# Replacements in a nanobody against a HicA family toxin

The target was a type II toxin-antitoxin system HicA family toxin from Gammaproteobacteria.

Target sequence: MGFGRHRPLTYKEVTGVLRKLGFAFRNQEGSHEQWVNPGPPFRKVTVDKPKAPFHGDLIKWMSLQAGVTKKQFYKLLD

Starting nanobody, numbered sequentially along the chain: QVQLQESGGGLVQAGGSLRLSCAASGSISSIDWMGWYRQAPGKEREFVAAIFTGGTILYRDSVKGRFTISRDNAKNTVYLQMNSLKPEDTAVYYCAAIGYRGGRWIAYWGQGTQVTVSS

Co-folded model of the target and the binder:
Amino acid sequence: MGFGRHRPLTYKEVTGVLRKLGFAFRNQEGSHEQWVNPGPPFRKVTVDKPKAPFHGDLIKWMSLQAGVTKKQFYKLLD
Amino acid sequence: QVQLQESGGGLVQAGGSLRLSCAASGSISSIDWMGWYRQAPGKEREFVAAIFTGGTILYRDSVKGRFTISRDNAKNTVYLQMNSLKPEDTAVYYCAAIGYRGGRWIAYWGQGTQVTVSS
Repeated sequence: MGFGRHRPLTYKEVTGVLRKLGFAFRNQEGSHEQWVNPGPPFRKVTVDKPKAPFHGDLIKWMSLQAGVTKKQFYKLLD
Repeated sequence: QVQLQESGGGLVQAGGSLRLSCAASGSISSIDWMGWYRQAPGKEREFVAAIFTGGTILYRDSVKGRFTISRDNAKNTVYLQMNSLKPEDTAVYYCAAIGYRGGRWIAYWGQGTQVTVSS
């Protein structure tokens, strides 16, 4: 756990991690992008692009939707 | 109310090819993707390939470059072209149609078709 573990993440960083986790862009509903993992188990992560850069609470919510911990999510930035 | 009819499985030698088909009937308006999953004896069912209604395609890493998923929208049929088959690809292959609606996942599964790859 180094510096930057809880730093805000850009849209590119968040969607990059989602791709590493096997998610793909499904569609957009207003400002909300829907990203899905074909599983199993099936998962959906909502990304509210205008709220980028995303702060720790939003990263925690997206991590839970993705089925990983916040720590695991940040680990995949490399 | 989606029914899936799979076909095209069989026995093939390593290095060979098979083409699976999955015809969908019924109400498919709530479906986000169709795809293929497989299950080998003693293992969990695993993702193989998917094609989304918007055209996005996903593959399991171990099949990329060997398997190609495609769709014929007029026939509501999805195909899986499996080339360069390996014994590790031996499994029952299931067609699936999956959607997210009303806050819930809805999944329809075919009965499965056996693919056996001999060395």

All structures and outcomes were computed predictions, not measurements.

## 1. Gly54Ser + Ile98Phe + Tyr100Phe

In the binder's CDR3, Ile98 lay against target Phe42 and Tyr100 against target Lys44, while Gly54 in CDR2 had no lasting partner. The mutant's predicted binding was roughly preserved, and the starting design was kept.

The pose shifted: Ser54 hydrogen-bonded to target Glu29, Phe98 stayed on target Phe42, and Phe100 reached the target's helical Trp61, Leu64 and Gln65. Losses elsewhere, including the salt bridge from binder Asp32 to target Arg26, may have offset these gains.

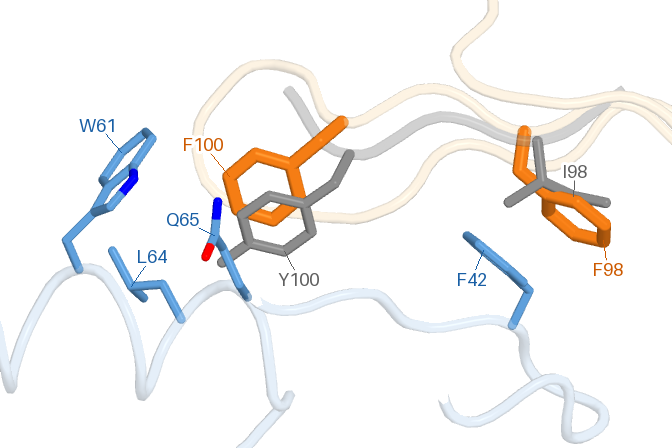
Tyr100Phe and Ile98Phe (old side chains gray, new orange) near target Phe42, Trp61, Leu64 and Gln65 (blue), with the old binder laid onto the new pose. Each close-up shows one of several predicted models, with close polar atoms joined by dashes; a bond that most other predictions lack is treated as absent in the text.

## 2. Asp32Tyr + Tyr100Met + Ala107Ser

Binder Asp32 in CDR1 formed the salt bridge with target Arg26, while Tyr100 and Ala107 touched target Lys44 and Phe42, respectively. The takeaway was that predicted binding deteriorated sharply.

The mutant could not be placed reliably. Removing the charge that paired with the arginine may have contributed, but no single replacement could be blamed.

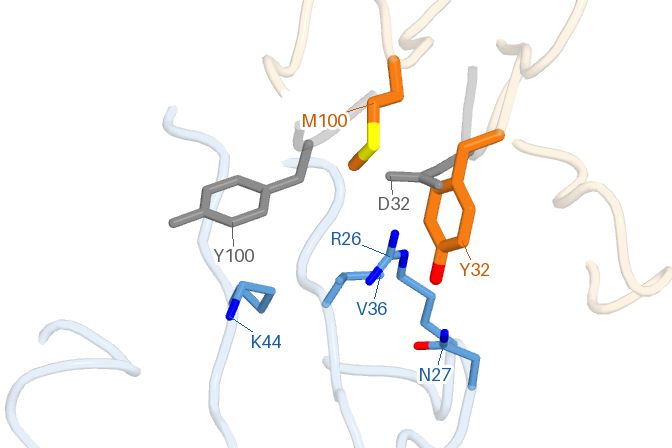
Asp32Tyr and Tyr100Met, overlaid on the earlier pose, near target Arg26 and Lys44.

## 3. Phe52Leu + Leu58Pro

In the binder's CDR2, Phe52 rested on target Val36, and Leu58 on target Ala24 and Pro38. Modelling placed this mutant far below the starting design.

No dependable complex emerged. Leucine lacks phenylalanine's flat ring, and proline restricts the backbone and removes its amide hydrogen, so either could have disturbed this nonpolar surface.

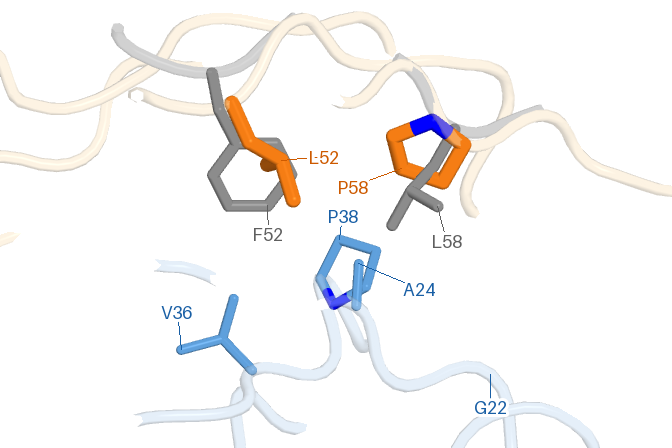
Leu58Pro and Phe52Leu, overlaid on the earlier pose, near target Ala24, Val36 and Pro38.

## 4. Trp33Val + Thr56Tyr + Tyr100Phe

Binder Trp33 in CDR1 covered target Val36, Pro38 and Phe42. Thr56 in CDR2 only grazed target Ala24 and Phe25, and Tyr100 met target Lys44. Binding was expected to rise greatly, and this mutant became the best design so far, carrying all three replacements forward.

In a shifted pose, Val33 kept target Phe42, while Tyr56 lay along target Arg26 and Asn27 and hydrogen-bonded to the arginine's backbone. Phe100 moved to target Trp61, Leu64 and Gln65, a largely nonpolar patch that plausibly suited a ring without a hydroxyl. Binder Phe52 added target Phe42 and Lys44, and the Asp32 salt bridge disappeared. Mutant 1 had reached the same patch without a net gain, so the benefit probably depended on the combination.

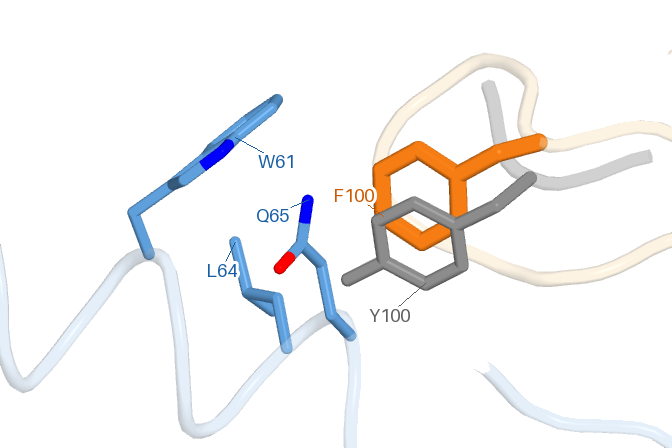
Tyr100Phe near target Trp61, Leu64 and Gln65, with the old binder laid onto the new pose.

## 5. Val33Tyr + Leu58Phe + Ile98Thr

Binder Val33 and Ile98 both touched target Phe42, and Leu58 touched target Arg26 and Pro38. Together, the replacements strongly disfavored predicted binding.

Tyr33 kept target Phe42 and Phe58 added target Val36, but Thr98 hardly reached Phe42. The small, polar threonine may have left that ring poorly covered, or the larger aromatics may have fitted badly.

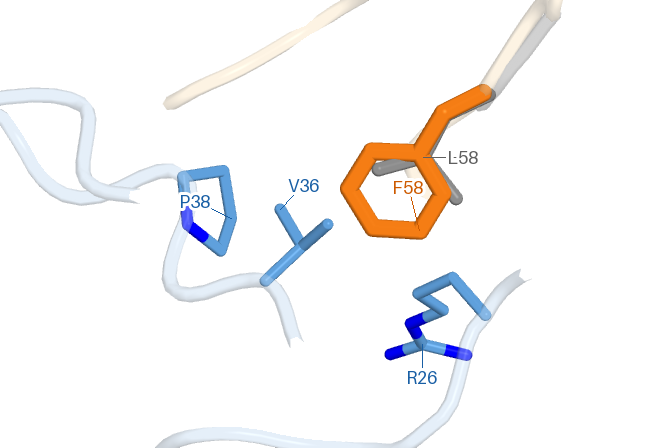
Leu58Phe near target Arg26, Val36 and Pro38.

## 6. Tyr56Gln + Leu58Gln

Binder Tyr56 engaged target Arg26 and Asn27, with Leu58 alongside on target Arg26 and Pro38. The mutant's modelled binding was greatly diminished.

Gln56 lost the backbone hydrogen bond and merely brushed target Asn27, while Gln58 retained only target Arg26. Flexible amides were probably poor substitutes for a broad ring and a branched hydrocarbon.

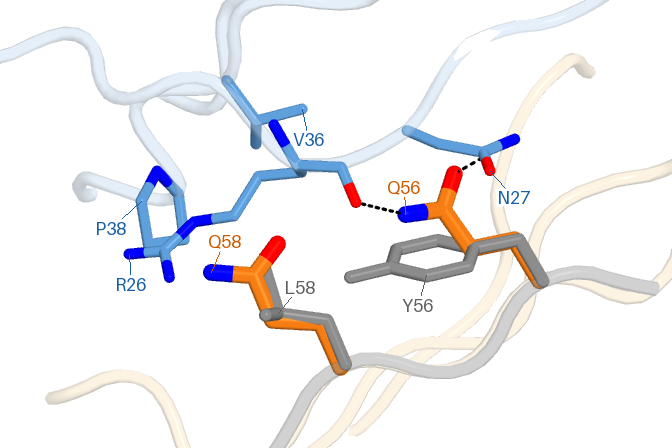
Leu58Gln and Tyr56Gln near target Arg26, Asn27 and Pro38.

## 7. Val33Trp + Phe52His + Tyr56Thr

Binder Val33 touched target Phe42, Phe52 spanned target Val36, Phe42 and Lys44, and Tyr56 held target Arg26 and Asn27. The upshot was a severe deterioration in predicted binding.

The binder's placement was uncertain. Positions 33 and 56 had reverted to their starting residues, possibly undoing the earlier gain, and the more polar histidine may have suited its surroundings poorly.

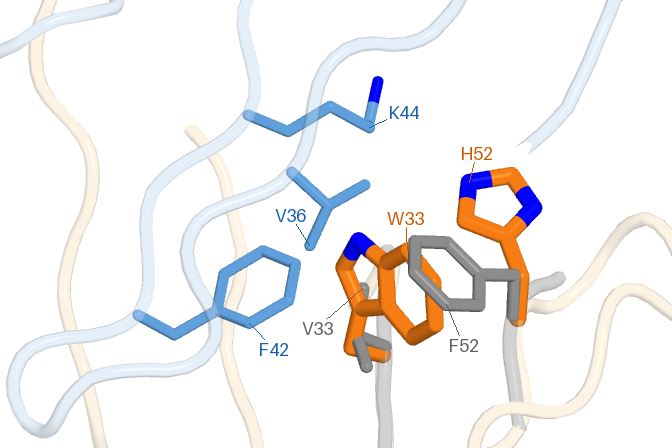
Val33Trp and Phe52His, overlaid on the earlier pose, near target Val36, Phe42 and Lys44.

## 8. Val33Trp + Phe52His + Tyr56Ile

Binder Val33 and Phe52, both on target Phe42, were replaced as before, while Tyr56, on target Arg26 and Asn27, became isoleucine. The prediction put this mutant far below the best design so far.

Again there was no trustworthy pose. A nonpolar residue in place of threonine at position 56 did not rescue the combination.

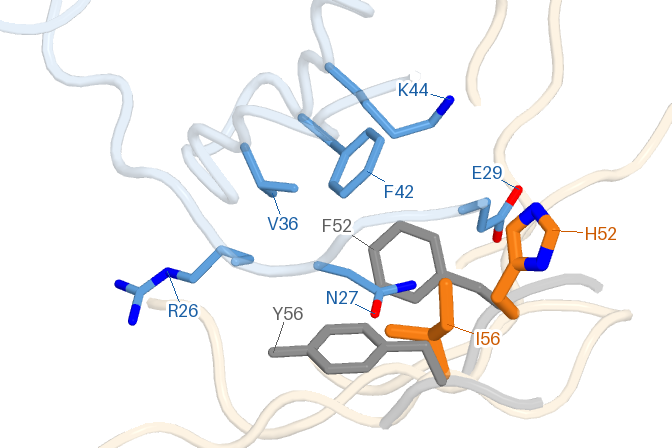
Tyr56Ile and Phe52His, overlaid on the earlier pose, near target Arg26, Asn27, Val36 and Phe42.

## 9. Leu58Ile + Phe100Val + Trp105Tyr

Binder Leu58 touched target Arg26 and Pro38, and Phe100 occupied the helical patch. Trp105 in CDR3 stretched across target Phe42, Arg43 and Lys44 and hydrogen-bonded to the backbone of target Gln65. Binding was expected to fall steeply.

Ile58 kept leucine's partners, but Val100 made no lasting contact and Tyr105 retained only target Phe42. Binder Tyr56 also lost its hydrogen bond. The smaller CDR3 side chains were probably too short to link the target's strand and helix.

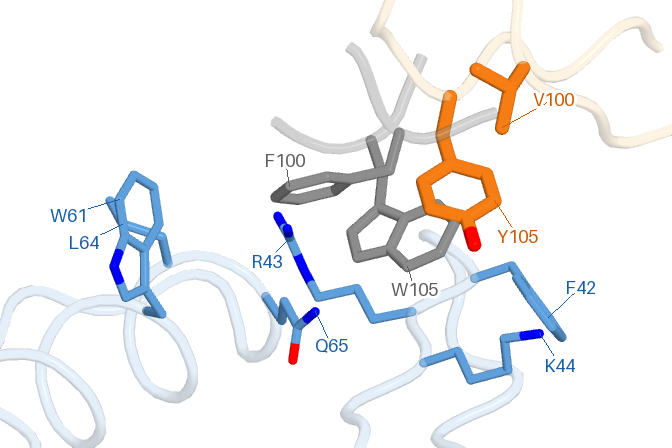
Trp105Tyr and Phe100Val near target Phe42, Arg43, Lys44, Trp61, Leu64 and Gln65.

## 10. Val33Trp + Phe52His + Leu58Ile

Binder Val33 and Phe52 shared target Phe42, while Leu58 met target Arg26 and Pro38. These replacements heavily disfavored computed binding.

The complex was too uncertain to interpret, even with binder Tyr56 retained. That cast suspicion on the Val33Trp + Phe52His pair shared with mutants 7 and 8, without separating the two.

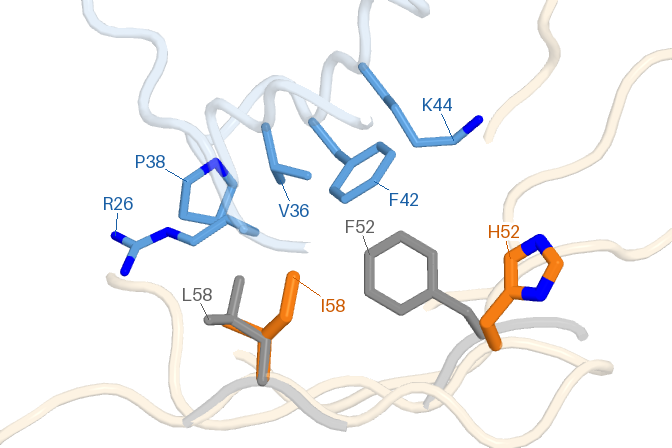
Leu58Ile and Phe52His, overlaid on the earlier pose, near target Arg26, Val36, Pro38 and Phe42.

## 11. Val33Trp + Tyr56Pro

Binder Val33 sat against target Phe42, and Tyr56 against target Arg26 and Asn27. The mutant's predicted binding was much diminished.

The pose shifted and recovered features of the start: Trp33 covered target Val36, Pro38 and Phe42, and binder Asp32 regained its salt bridge. Pro56 only skimmed target Phe25, and binder Phe52 left target Phe42 and Lys44. The bulky tryptophan may have favored the older arrangement once the tyrosine's hold was gone.

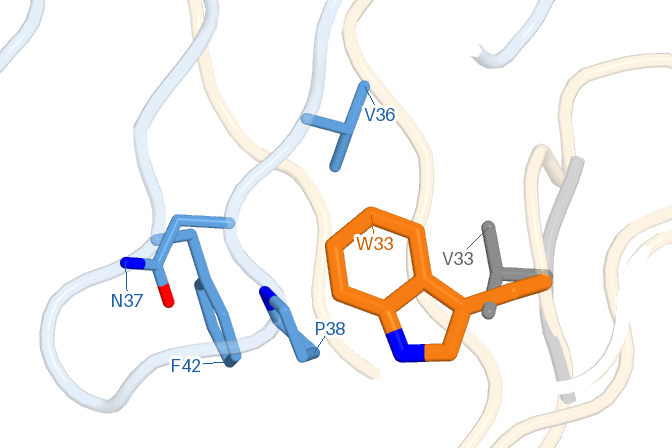
Val33Trp near target Val36, Pro38 and Phe42, with the old binder laid onto the new pose.

## 12. Gly54Ser + Ile98Phe

Binder Gly54 had no consistent partner, and Ile98 touched target Phe42. The takeaway was that predicted binding improved, and both replacements joined the best design so far.

Ser54 rested against target Glu29 and hydrogen-bonded to it, a natural role for a hydroxyl beside an acidic residue. Phe98 stayed on target Phe42, perhaps with better ring-to-ring packing. Either could have supplied the gain. The pair had accompanied no net improvement in mutant 1, suggesting that its value depended on neighboring residues.

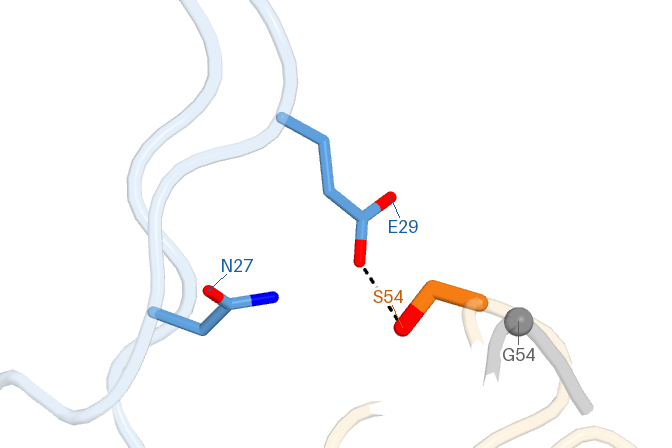
Gly54Ser near target Asn27 and Glu29.

## 13. Phe52His + Tyr56Thr + Phe98Ile

Binder Phe52 contacted target Val36, Phe42 and Lys44, Tyr56 lay along target Arg26 and Asn27, and Phe98 met target Phe42. Modelling ranked the mutant far below the best design so far.

As with the earlier His52 mutants, no reliable pose formed. Weaker nonpolar packing around target Phe42 was a possible cause, though there were no contacts to confirm it.

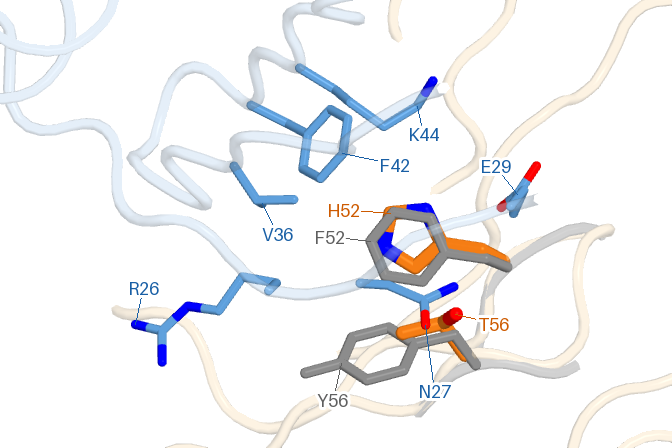
Phe52His and Tyr56Thr, overlaid on the earlier pose, near target Arg26, Asn27, Val36 and Phe42.

## 14. Ser54Asn + Leu58Trp + Trp105Thr

Binder Ser54 bonded to target Glu29, Leu58 now touched only target Arg26, and Trp105 bridged target Phe42, Arg43, Lys44 and Gln65. Binding was expected to drop sharply.

Asn54 hydrogen-bonded instead to target Asn27 and the Gln28 backbone, and Trp58 spread over target Arg26, Val36 and Phe42. Thr105 reached only target Phe42, bonding to its backbone, while binder Phe100 lost target Trp61 and Leu64. The new contacts apparently could not offset a loosened hold on the helix.

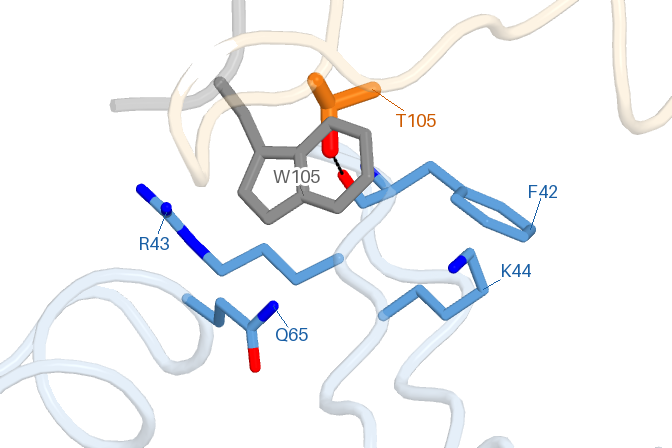
Trp105Thr near target Phe42, Arg43, Lys44 and Gln65.

## 15. Val33Leu + Ser54Tyr

Binder Val33 touched target Phe42, and Ser54 hydrogen-bonded to target Glu29. Enlarging both strongly disfavored predicted binding.

Each new side chain kept the same neighbor, but the hydrogen bond vanished and binder Phe52 lost target Val36. Since Gly54 had also lacked that bond in the strong mutant 4, crowding probably contributed.

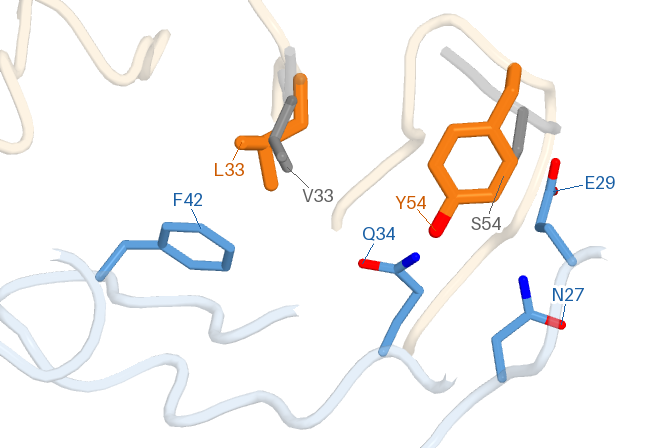
Ser54Tyr and Val33Leu near target Glu29 and Phe42.

## 16. Tyr56Thr + Phe98Ile

Binder Tyr56 held target Arg26 and Asn27, and Phe98 rested on target Phe42. With both reverted, modelled binding was diminished.

Thr56 hydrogen-bonded to target Asn27 and Glu29 but no longer reached Arg26, while Ile98 stayed on target Phe42. The new bonds seemingly did not repay the lost aromatic surface. Mutant 13 differed only by Phe52His and fared worse still, which singled out that replacement as harmful here.

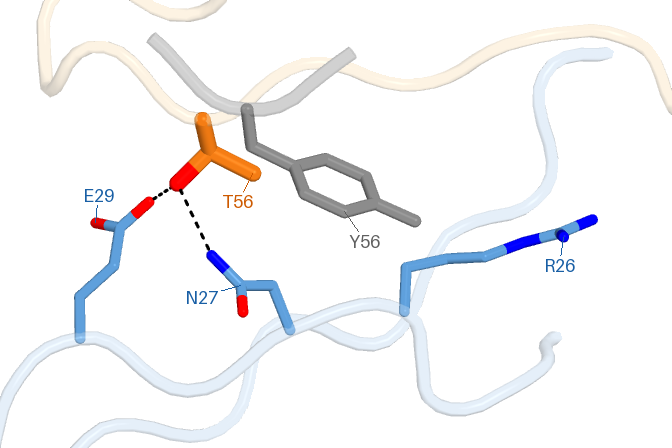
Tyr56Thr near target Arg26, Asn27 and Glu29.

## 17. Met34Arg + Phe52His + Tyr56Asn

Binder Met34 in CDR1 had no regular target contact, whereas Phe52 touched target Val36, Phe42 and Lys44, and Tyr56 touched target Arg26 and Asn27. In short, predicted binding deteriorated badly.

The mutant had no well-defined placement. Besides the changes at two aromatic contacts, arginine put a charge at a position that usually faces the nanobody core, possibly straining the fold.

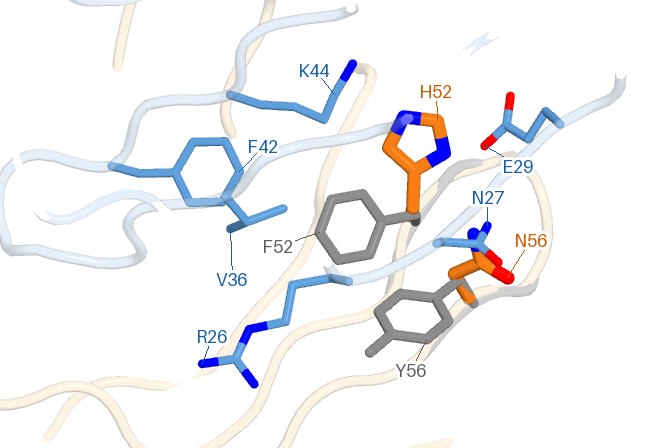
Phe52His and Tyr56Asn, overlaid on the earlier pose, near target Arg26, Asn27, Val36 and Phe42.

## 18. Tyr56Val + Trp105Tyr

Binder Tyr56 and Trp105 hydrogen-bonded to the target backbone at Arg26 and Gln65, respectively, and each covered several target residues. The calculation placed this mutant far below the best design so far.

Val56 touched only target Asn27. Tyr105 kept target Phe42 and Lys44, bonding to the latter, but lost Arg43 and Gln65. Binder Ser54 also lost its hydrogen bond and Phe100 left target Leu64, suggesting that the original rings helped seat the wider interface.

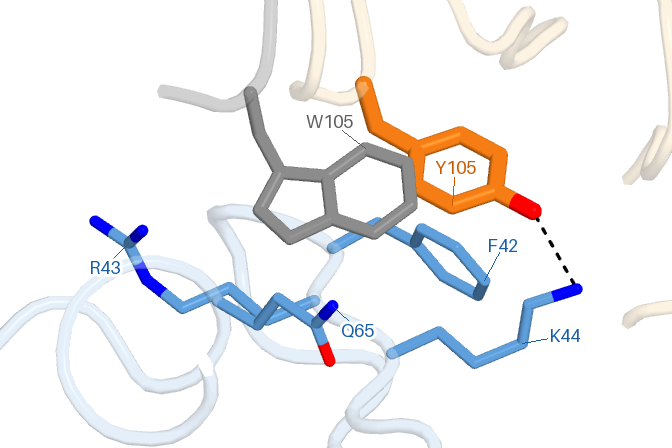
Trp105Tyr near target Phe42, Arg43, Lys44 and Gln65.

## 19. Tyr56His + Leu58Gly

Binder Tyr56 and Leu58 both leaned on target Arg26, with the tyrosine also on target Asn27. Binding was expected to fall a long way.

No credible pose was available to explain the loss. A smaller ring and a missing side chain may have left too little surface against the arginine.

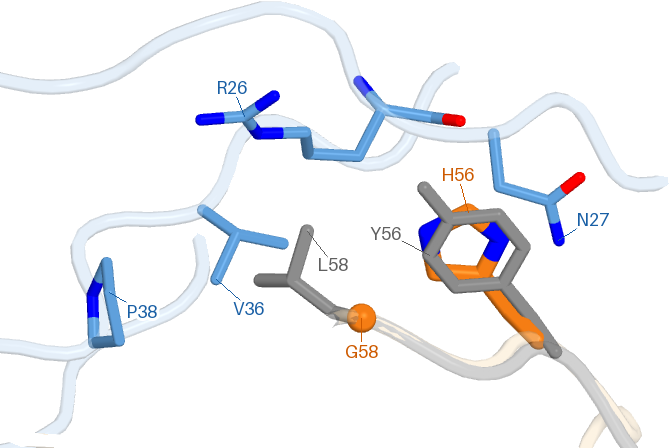
Tyr56His and Leu58Gly, overlaid on the earlier pose, near target Arg26 and Asn27.

## What the predictions favored

The best design overall was mutant 12, carrying Trp33Val + Gly54Ser + Thr56Tyr + Ile98Phe + Tyr100Phe. Its interface was confidently modelled, and its predicted binding far exceeded that of the start.

Final sequence: QVQLQESGGGLVQAGGSLRLSCAASGSISSIDVMGWYRQAPGKEREFVAAIFTSGYILYRDSVKGRFTISRDNAKNTVYLQMNSLKPEDTAVYYCAAFGFRGGRWIAYWGQGTQVTVSS

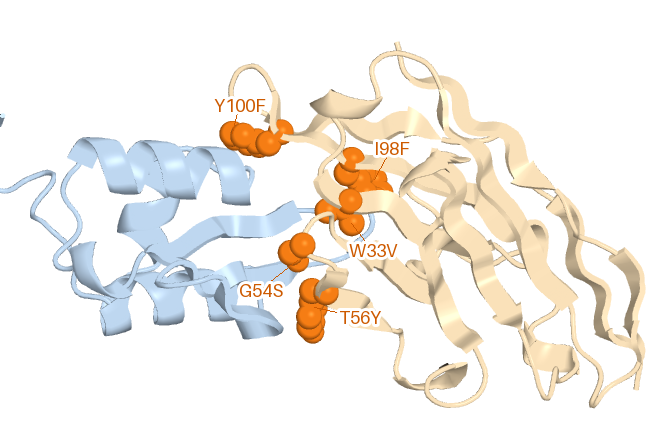
The final complex, with the target pale blue, the binder pale orange and side chains that differ from the start as orange spheres.

The predictions favored a nonpolar cluster around target Phe42, built from a compact Val33 and the aromatic Phe52, Phe98 and Trp105 of the binder. Phenylalanine at binder position 100 extended the interface to target Trp61, Leu64 and Gln65, and tryptophan at 105 linked that helix to the strand bearing Arg43 and Lys44.

In CDR2, they favored tyrosine at 56 for target Arg26 and Asn27, leucine at 58 beside that arginine, and a small hydrogen-bonding serine at 54 for target Glu29. The binder's framework residues Tyr37 and Phe47 held the target loop around Pro38 but were never varied.

Disfavored combinations included histidine at binder position 52, smaller side chains at 100 or 105, added bulk at 33 or 54, and loss of Tyr56 or Leu58. Because replacements came in groups, most of these individual preferences remained inferences. Overall, the predictions favored well-fitted aromatic packing across the target's strands and helix, even at the cost of a salt bridge.